Scientist: The target is a bacterial plasmid stabilization protein: MMCTPRRSDCWVIEVRYHEAAEAELYEALGFLELRAKGLGRRLLREVRRTAARIAECPLLAPEIRPGVRKRGVHTFPYALVYAIEDDGVLILAVAHGSRRPDYWGGRLAAP

The starting nanobody, numbered sequentially, is: QVQLVESGGGLVQAGGSLRLSCAASERTFNINAMGWFRQAPGKEREFVAAIMWTDGMTDYADSVKGRFTISRDNNKNTISLQMNSLKPEDTAVYYCAAIERATIDDVGPSSIHWGQGTQVTVSS

Predicted structure:
Amino acid sequence: MMCTPRRSDCWVIEVRYHEAAEAELYEALGFLELRAKGLGRRLLREVRRTAARIAECPLLAPEIRPGVRKRGVHTFPYALVYAIEDDGVLILAVAHGSRRPDYWGGRLAAP
Amino acid sequence: QVQLVESGGGLVQAGGSLRLSCAASERTFNINAMGWFRQAPGKEREFVAAIMWTDGMTDYADSVKGRFTISRDNNKNTISLQMNSLKPEDTAVYYCAAIERATIDDVGPSSIHWGQGTQVTVSS
Repeated sequence: MMCTPRRSDCWVIEVRYHEAAEAELYEALGFLELRAKGLGRRLLREVRRTAARIAECPLLAPEIRPGVRKRGVHTFPYALVYAIEDDGVLILAVAHGSRRPDYWGGRLAAP
Repeated sequence: QVQLVESGGGLVQAGGSLRLSCAASERTFNINAMGWFRQAPGKEREFVAAIMWTDGMTDYADSVKGRFTISRDNNKNTISLQMNSLKPEDTAVYYCAAIERATIDDVGPSSIHWGQGTQVTVSS
């Protein structure tokens, strides 16, 4: 279902990951799985839930930079940093809360 | 397959220090994180410390926080564990571990590769 007429910023759209963000996700999953069995799968589940909420309502979260928004991942100290494109959402980063703000900035110009 | 070689174990008096090293043999492109575990006689293998391969984020078991430091060498496929203020309770075989990205359809659990272990003995 696309978004209902109630709010133009609430619809189901394609979500894709910048290659660096995908790499961050895989590293975080492995790191957590070393910490405790099954913890990586729990992070993956929460990341997927957050991505789905972004796809439903990509404009709901406030901008942190022009054209860039952020939503926190439940339970874990990570956030999905994303931009809205003509045909979907691009996840720019799977960002741990301890990382410097805007460390992902170079990805806005990535090929 | 990744092969892991530990070194640096030995006998040390309580309060002393040791530095363990672990070299990953070849295929570092697929390693997402590395770490150290330990197993004392008659006990389960337990987590000690881990480090993310690219950004260097670390985590530690509560029992070693402030005494042990995990690090990686930017120029080598090597991690180290600096162990200070050692206690007899730290006596164990220490294992290096590396976790690779899963090869399944979606992101799933990664395979953990283990070294052979190195003995650390802390005398009182």

Colleague: Every structure and outcome here is computed, and none is measured.

Scientist: The first round puts glycine in place of the binder's Arg101, which rests against target Tyr26. Would dropping it mean missing a better binder?

Colleague: Yes, keep it; predicted binding improves, making it the incumbent. Gly101 makes no lasting contact, but binder Val107 gains target Gly40 and Arg41. Perhaps glycine lets the CDR3 loop resettle.

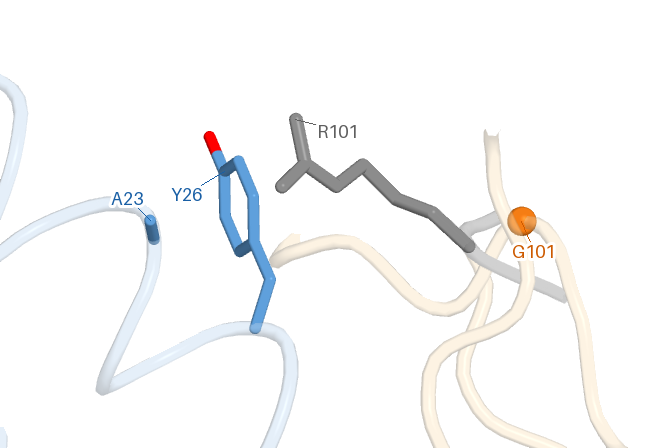
Glycine replacing Arg101 near target Ala23 and Tyr26, with old side chains gray, new ones orange and target residues blue. These views use one predicted model apiece and draw its polar contacts as dashes; some don't hold up in repeat predictions, and the text doesn't count them.

Scientist: Is weaker binding predicted with tyrosine in place of Ala33, which contacts target Phe31 from CDR1?

Colleague: Yes, it is predicted to be far weaker. No reliable pose emerges, probably because a ring cannot fit where a methyl group meets Phe31.

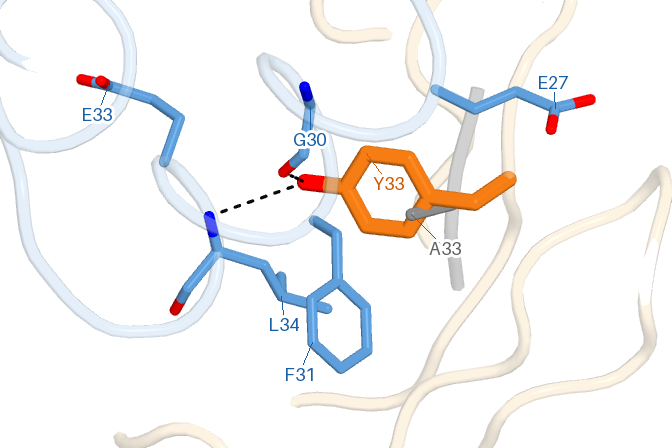
Tyrosine replacing Ala33 near target Gly30, Phe31 and Leu34.

Scientist: CDR3's Gly108 grazes target Glu33 and Arg41. Would I regret ordering arginine there?

Colleague: Probably; predicted binding gets much worse. Arg108 finds no stable partner, and Val107 loses Gly40 and Arg41. The loop may need glycine's flexibility.

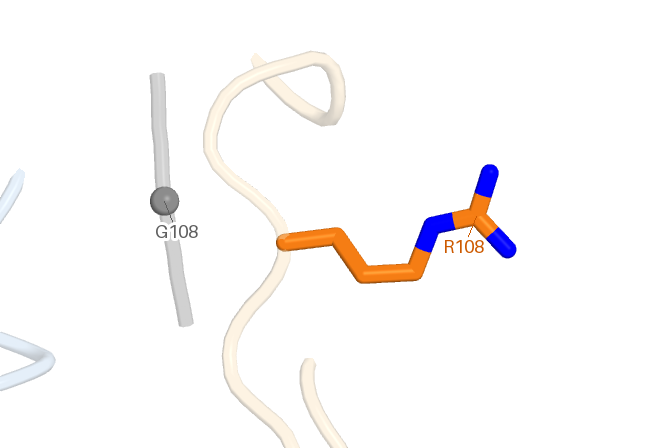
Arginine replacing Gly108, with the old binder overlaid on the new pose and no target residue close enough to draw.

Scientist: Any binding penalty from leucine in place of Ala33, beside target Phe31, together with serine in place of Gly108, by Glu33 and Arg41?

Colleague: A large predicted penalty, with no credible pose. Both positions grow, so crowding is plausible, but either could be responsible.

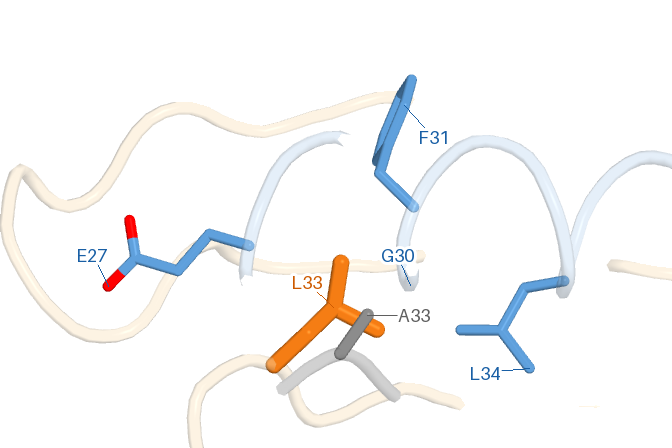
Leucine replacing Ala33 near target Gly30, Phe31 and Leu34.

Scientist: CDR2's Asp59 touches target Phe31 and forms a salt bridge with Arg35. Would skipping arginine there mean missing a better binder?

Colleague: No, drop it; predicted binding falls sharply, and the pose is uncertain. Reversing the charge likely turns attraction to Arg35 into repulsion.

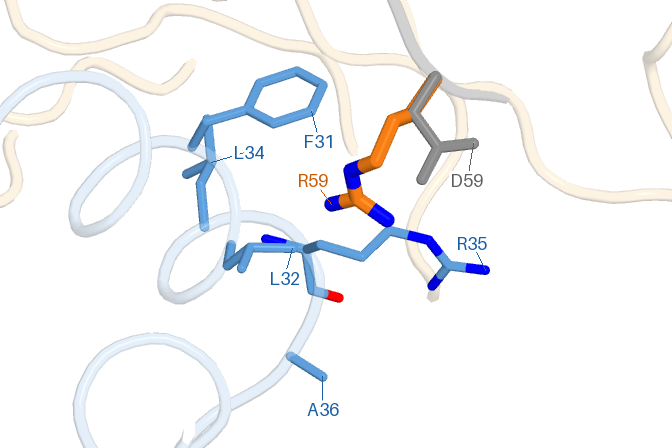
Arginine replacing Asp59, overlaid on the earlier pose near target Phe31 and Arg35.

Scientist: Is leucine in place of CDR2's Ala50, which also meets target Phe31, expected to bind less well than the incumbent?

Colleague: Yes, much weaker binding is predicted, without a dependable pose. Leucine suits an aromatic neighbor chemically, but probably lacks room here.

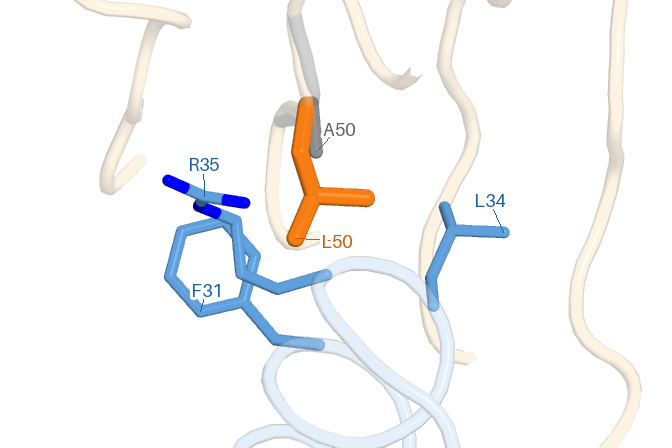
Leucine replacing Ala50, overlaid on the earlier pose near target Phe31, Leu34 and Arg35.

Scientist: Would I regret asparagine in place of Asp59, the partner of target Arg35 and Phe31, plus valine in place of Ile112, which contacts target Leu34?

Colleague: Probably; predicted binding is far worse, and no convincing pose appears. Asparagine lacks the salt bridge's charge and valine has less reach, but this round cannot separate those effects.

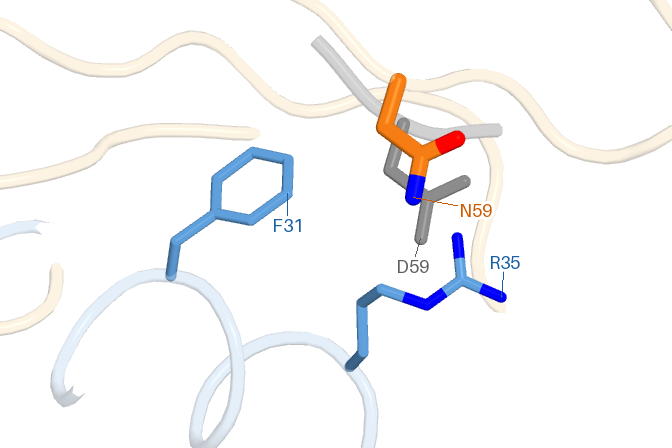
Asparagine replacing Asp59 near target Phe31 and Arg35.

Scientist: Any penalty from leucine in place of CDR1's Asn32, which in the incumbent only brushes target Tyr26, Glu27 and Gly30?

Colleague: None; it's a predicted bonus, and becomes the incumbent. Leu32 lies against all three, likely covering this helix face better with its nonpolar side chain. CDR3's contacts also shift: Ile104 gains target Leu29 and Asp105 pairs with Arg48, while Val107 loses Glu33, Gly40 and Arg41.

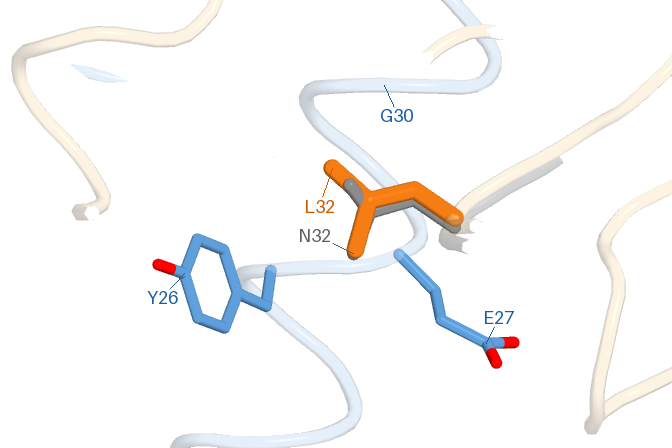
Leucine replacing Asn32 near target Tyr26, Glu27 and Gly30.

Scientist: CDR2's Asp55 has a backbone hydrogen bond to target Glu27 and a salt bridge with Arg99. Would omitting proline there cost me a better binder?

Colleague: No, omit it; predicted binding declines steeply. Pro55 holds no lasting contact. Proline has neither a charge nor a backbone NH, which probably explains both losses.

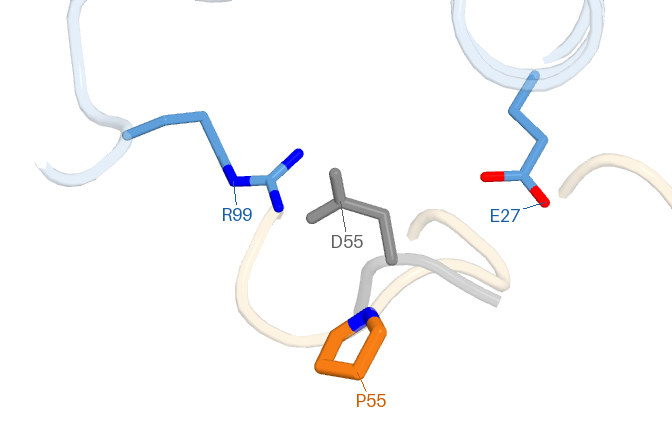
Proline replacing Asp55 near target Glu27 and Arg99.

Scientist: Neither Gly101 nor Ser111 in CDR3 consistently touches the target. Is weaker binding expected with lysine and asparagine, respectively, in their places?

Colleague: No, better binding is expected, and both join the incumbent. Lys101 leans on target Tyr26, Ile104 gains a backbone hydrogen bond to Tyr26, and Asn111 has no regular contact. Neither substitution earns sole credit, and since arginine at 101 also touched Tyr26 yet trailed glycine, that contact alone is an incomplete explanation.

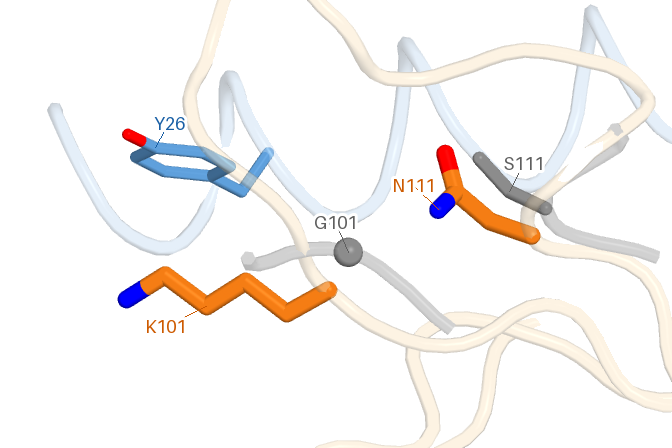
Lysine replacing Gly101 and asparagine replacing Ser111, with target Tyr26.

Scientist: Is isoleucine in place of Ala50, against target Phe31, something I'd regret ordering?

Colleague: Probably; predicted binding drops heavily, with no trustworthy pose. Together with leucine, this suggests the space only accommodates something small.

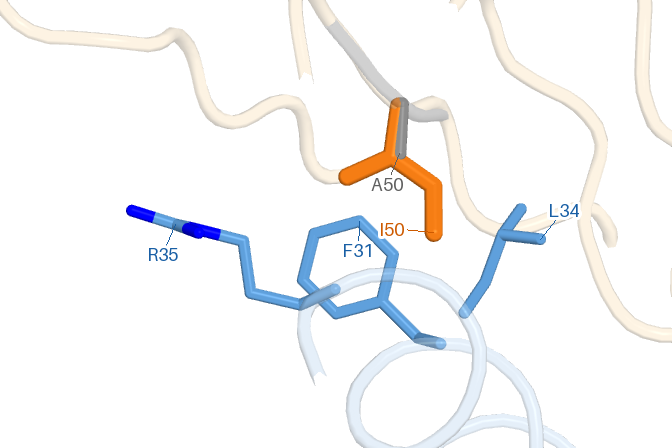
Isoleucine replacing Ala50, overlaid on the earlier pose near target Phe31, Leu34 and Arg35.

Scientist: Any penalty from serine in place of CDR3's Ala102, which skims target Tyr26?

Colleague: None predicted, and no bonus either, so the incumbent stays. Serine also only skims Tyr26, its hydroxyl apparently adding little.

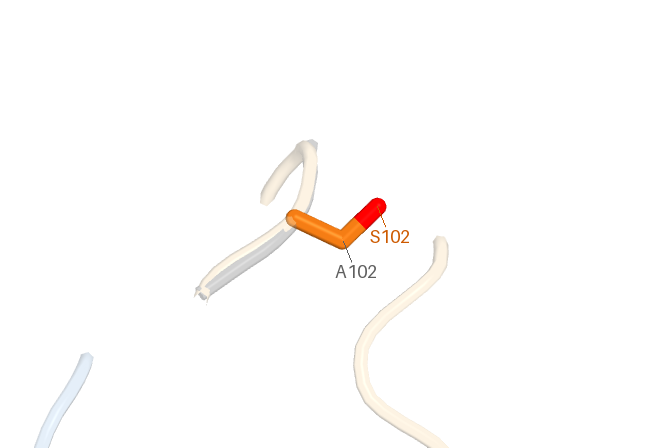
Serine replacing Ala102, with no target residue close enough to draw.

Scientist: Ile112 in CDR3 sits against target Leu34. Would passing over threonine there mean missing a better binder?

Colleague: No, pass; predicted binding declines. Thr112 scarcely reaches Leu34, and the loop loses contacts with target Tyr26, Leu29 and Lys37. A shorter, polar side chain probably anchors it less well.

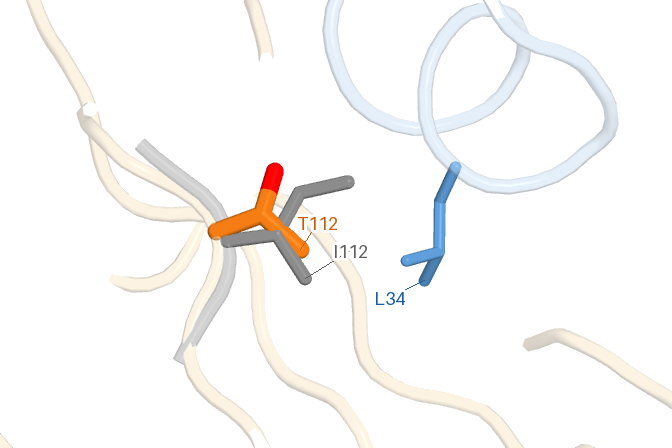
Threonine replacing Ile112 near target Leu34.

Scientist: Would one expect valine in place of Ala102, at the edge of target Tyr26, to bind less well?

Colleague: Yes, weaker binding is predicted. Valine still only grazes Tyr26, so the contacts don't explain the decline.

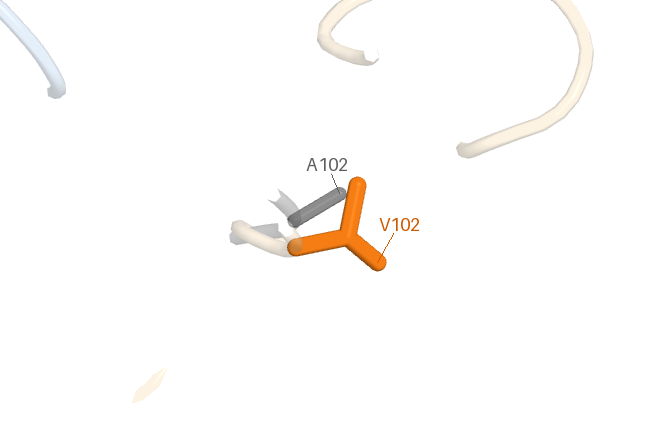
Valine replacing Ala102, with no target residue close enough to draw.

Scientist: Would I regret isoleucine in place of CDR2's Met57, which lies against target Phe31 and His96?

Colleague: Not really; predicted binding is about the same, so Met57 stays. Isoleucine keeps both contacts and adds Arg99, but binder Asp55 now sits near the like-charged target Glu24 and Glu27, possibly canceling any gain.

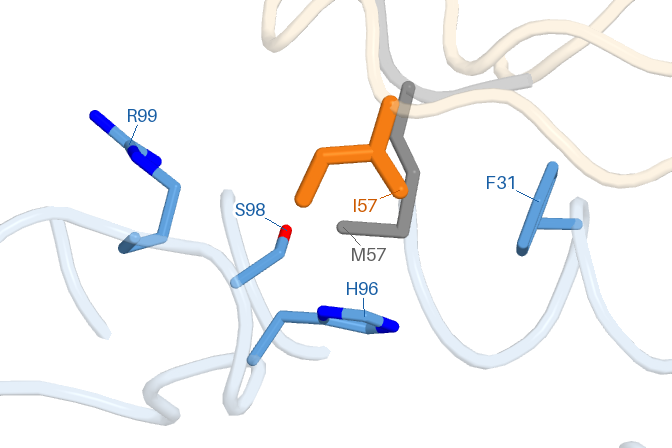
Isoleucine replacing Met57 near target Phe31, His96 and Arg99.

Scientist: Ala33 meets target Phe31, while CDR3's Ile104 contacts Leu25, Tyr26, Leu29 and Leu44, with a backbone hydrogen bond to Tyr26. Any penalty from glycine in place of Ala33 plus leucine in place of Ile104?

Colleague: Yes, a large predicted one, with no reliable pose. Glycine may leave a gap at Phe31, or leucine may fit the hydrophobic patch poorly. The pairing hides which matters.

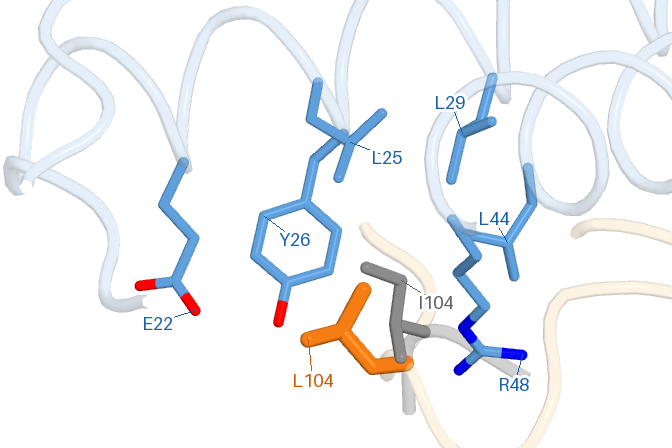
Leucine replacing Ile104 near target Leu25, Tyr26, Leu29 and Leu44.

Scientist: CDR3's Val107 rests on target Tyr26 and Leu29. Would dropping leucine there from the panel mean missing a better binder?

Colleague: No, it's predicted to bind about the same, and Val107 stays. Leu107 gives up those contacts and merely brushes Arg41 and Leu44, suggesting this position has some latitude.

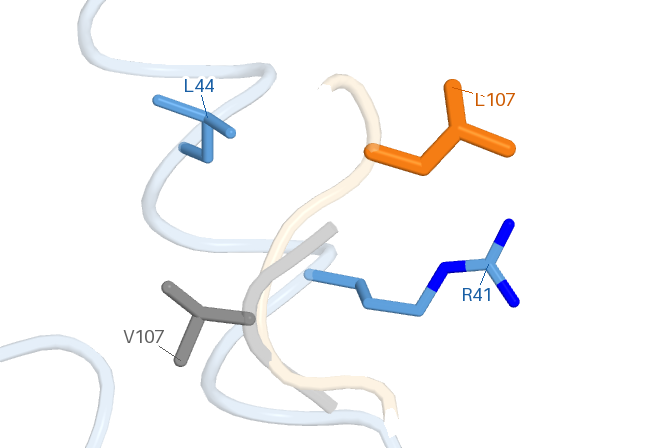
Leucine replacing Val107, with the old binder overlaid on the new pose near target Arg41 and Leu44.

Scientist: Is weaker binding predicted with leucine in place of CDR3's Ile99, which contacts target Gly30, Glu33 and Leu34?

Colleague: Yes, it is expected to be far weaker, with no credible pose. The two are isomers, so the fit against this helix probably depends on where the side chain branches.

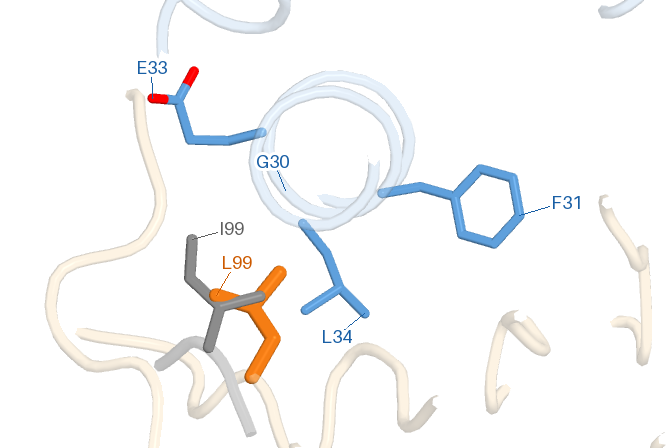
Leucine replacing Ile99 near target Gly30, Glu33 and Leu34.

Scientist: Which design comes out best overall?

Colleague: The one carrying Leu32, Lys101 and Asn111. It has a confidently modelled interface and is predicted to bind far better than the start: QVQLVESGGGLVQAGGSLRLSCAASERTFNILAMGWFRQAPGKEREFVAAIMWTDGMTDYADSVKGRFTISRDNNKNTISLQMNSLKPEDTAVYYCAAIEKATIDDVGPSNIHWGQGTQVTVSS

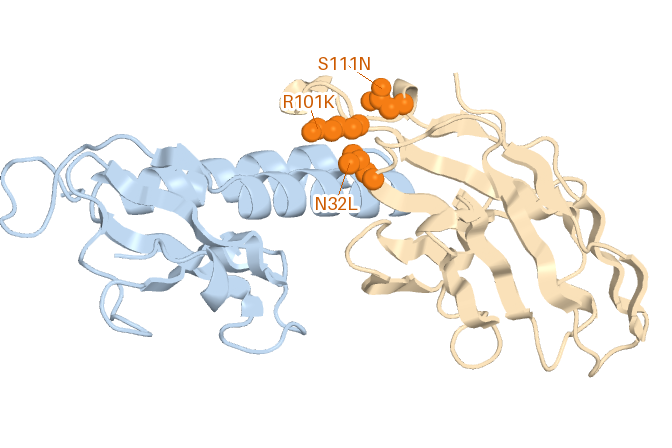
The final complex, with the target pale blue, the binder pale orange and side chains that differ from the start as orange spheres.

Scientist: So what does this target want from a binder?

Colleague: The predictions favor a close nonpolar fit along the target helix from Leu25 to Leu34. Binder Ala33 and Ala50 meet Phe31 alongside Met52 and Met57, with isoleucine tolerated at 57. Leu32 covers Tyr26, Glu27 and Gly30. Ile99, Ile112 and framework Phe37 gather on Leu34, while Ile104 lies in the patch around Leu25, Leu29 and Leu44.

Around that core, the favored design pairs binder Asp55, Asp59 and Asp105 with target Arg99, Arg35 and Arg48, respectively, and Thr54 hydrogen bonds to Glu27. Lys101 and Asn111 are supported only as a pair.

The predictions argue against bulk at binder positions 33 and 50, proline at 55, arginine at 59 or 108, valine at 102 and threonine at 112. At 99, even exchanging isoleucine for leucine carries a large predicted cost.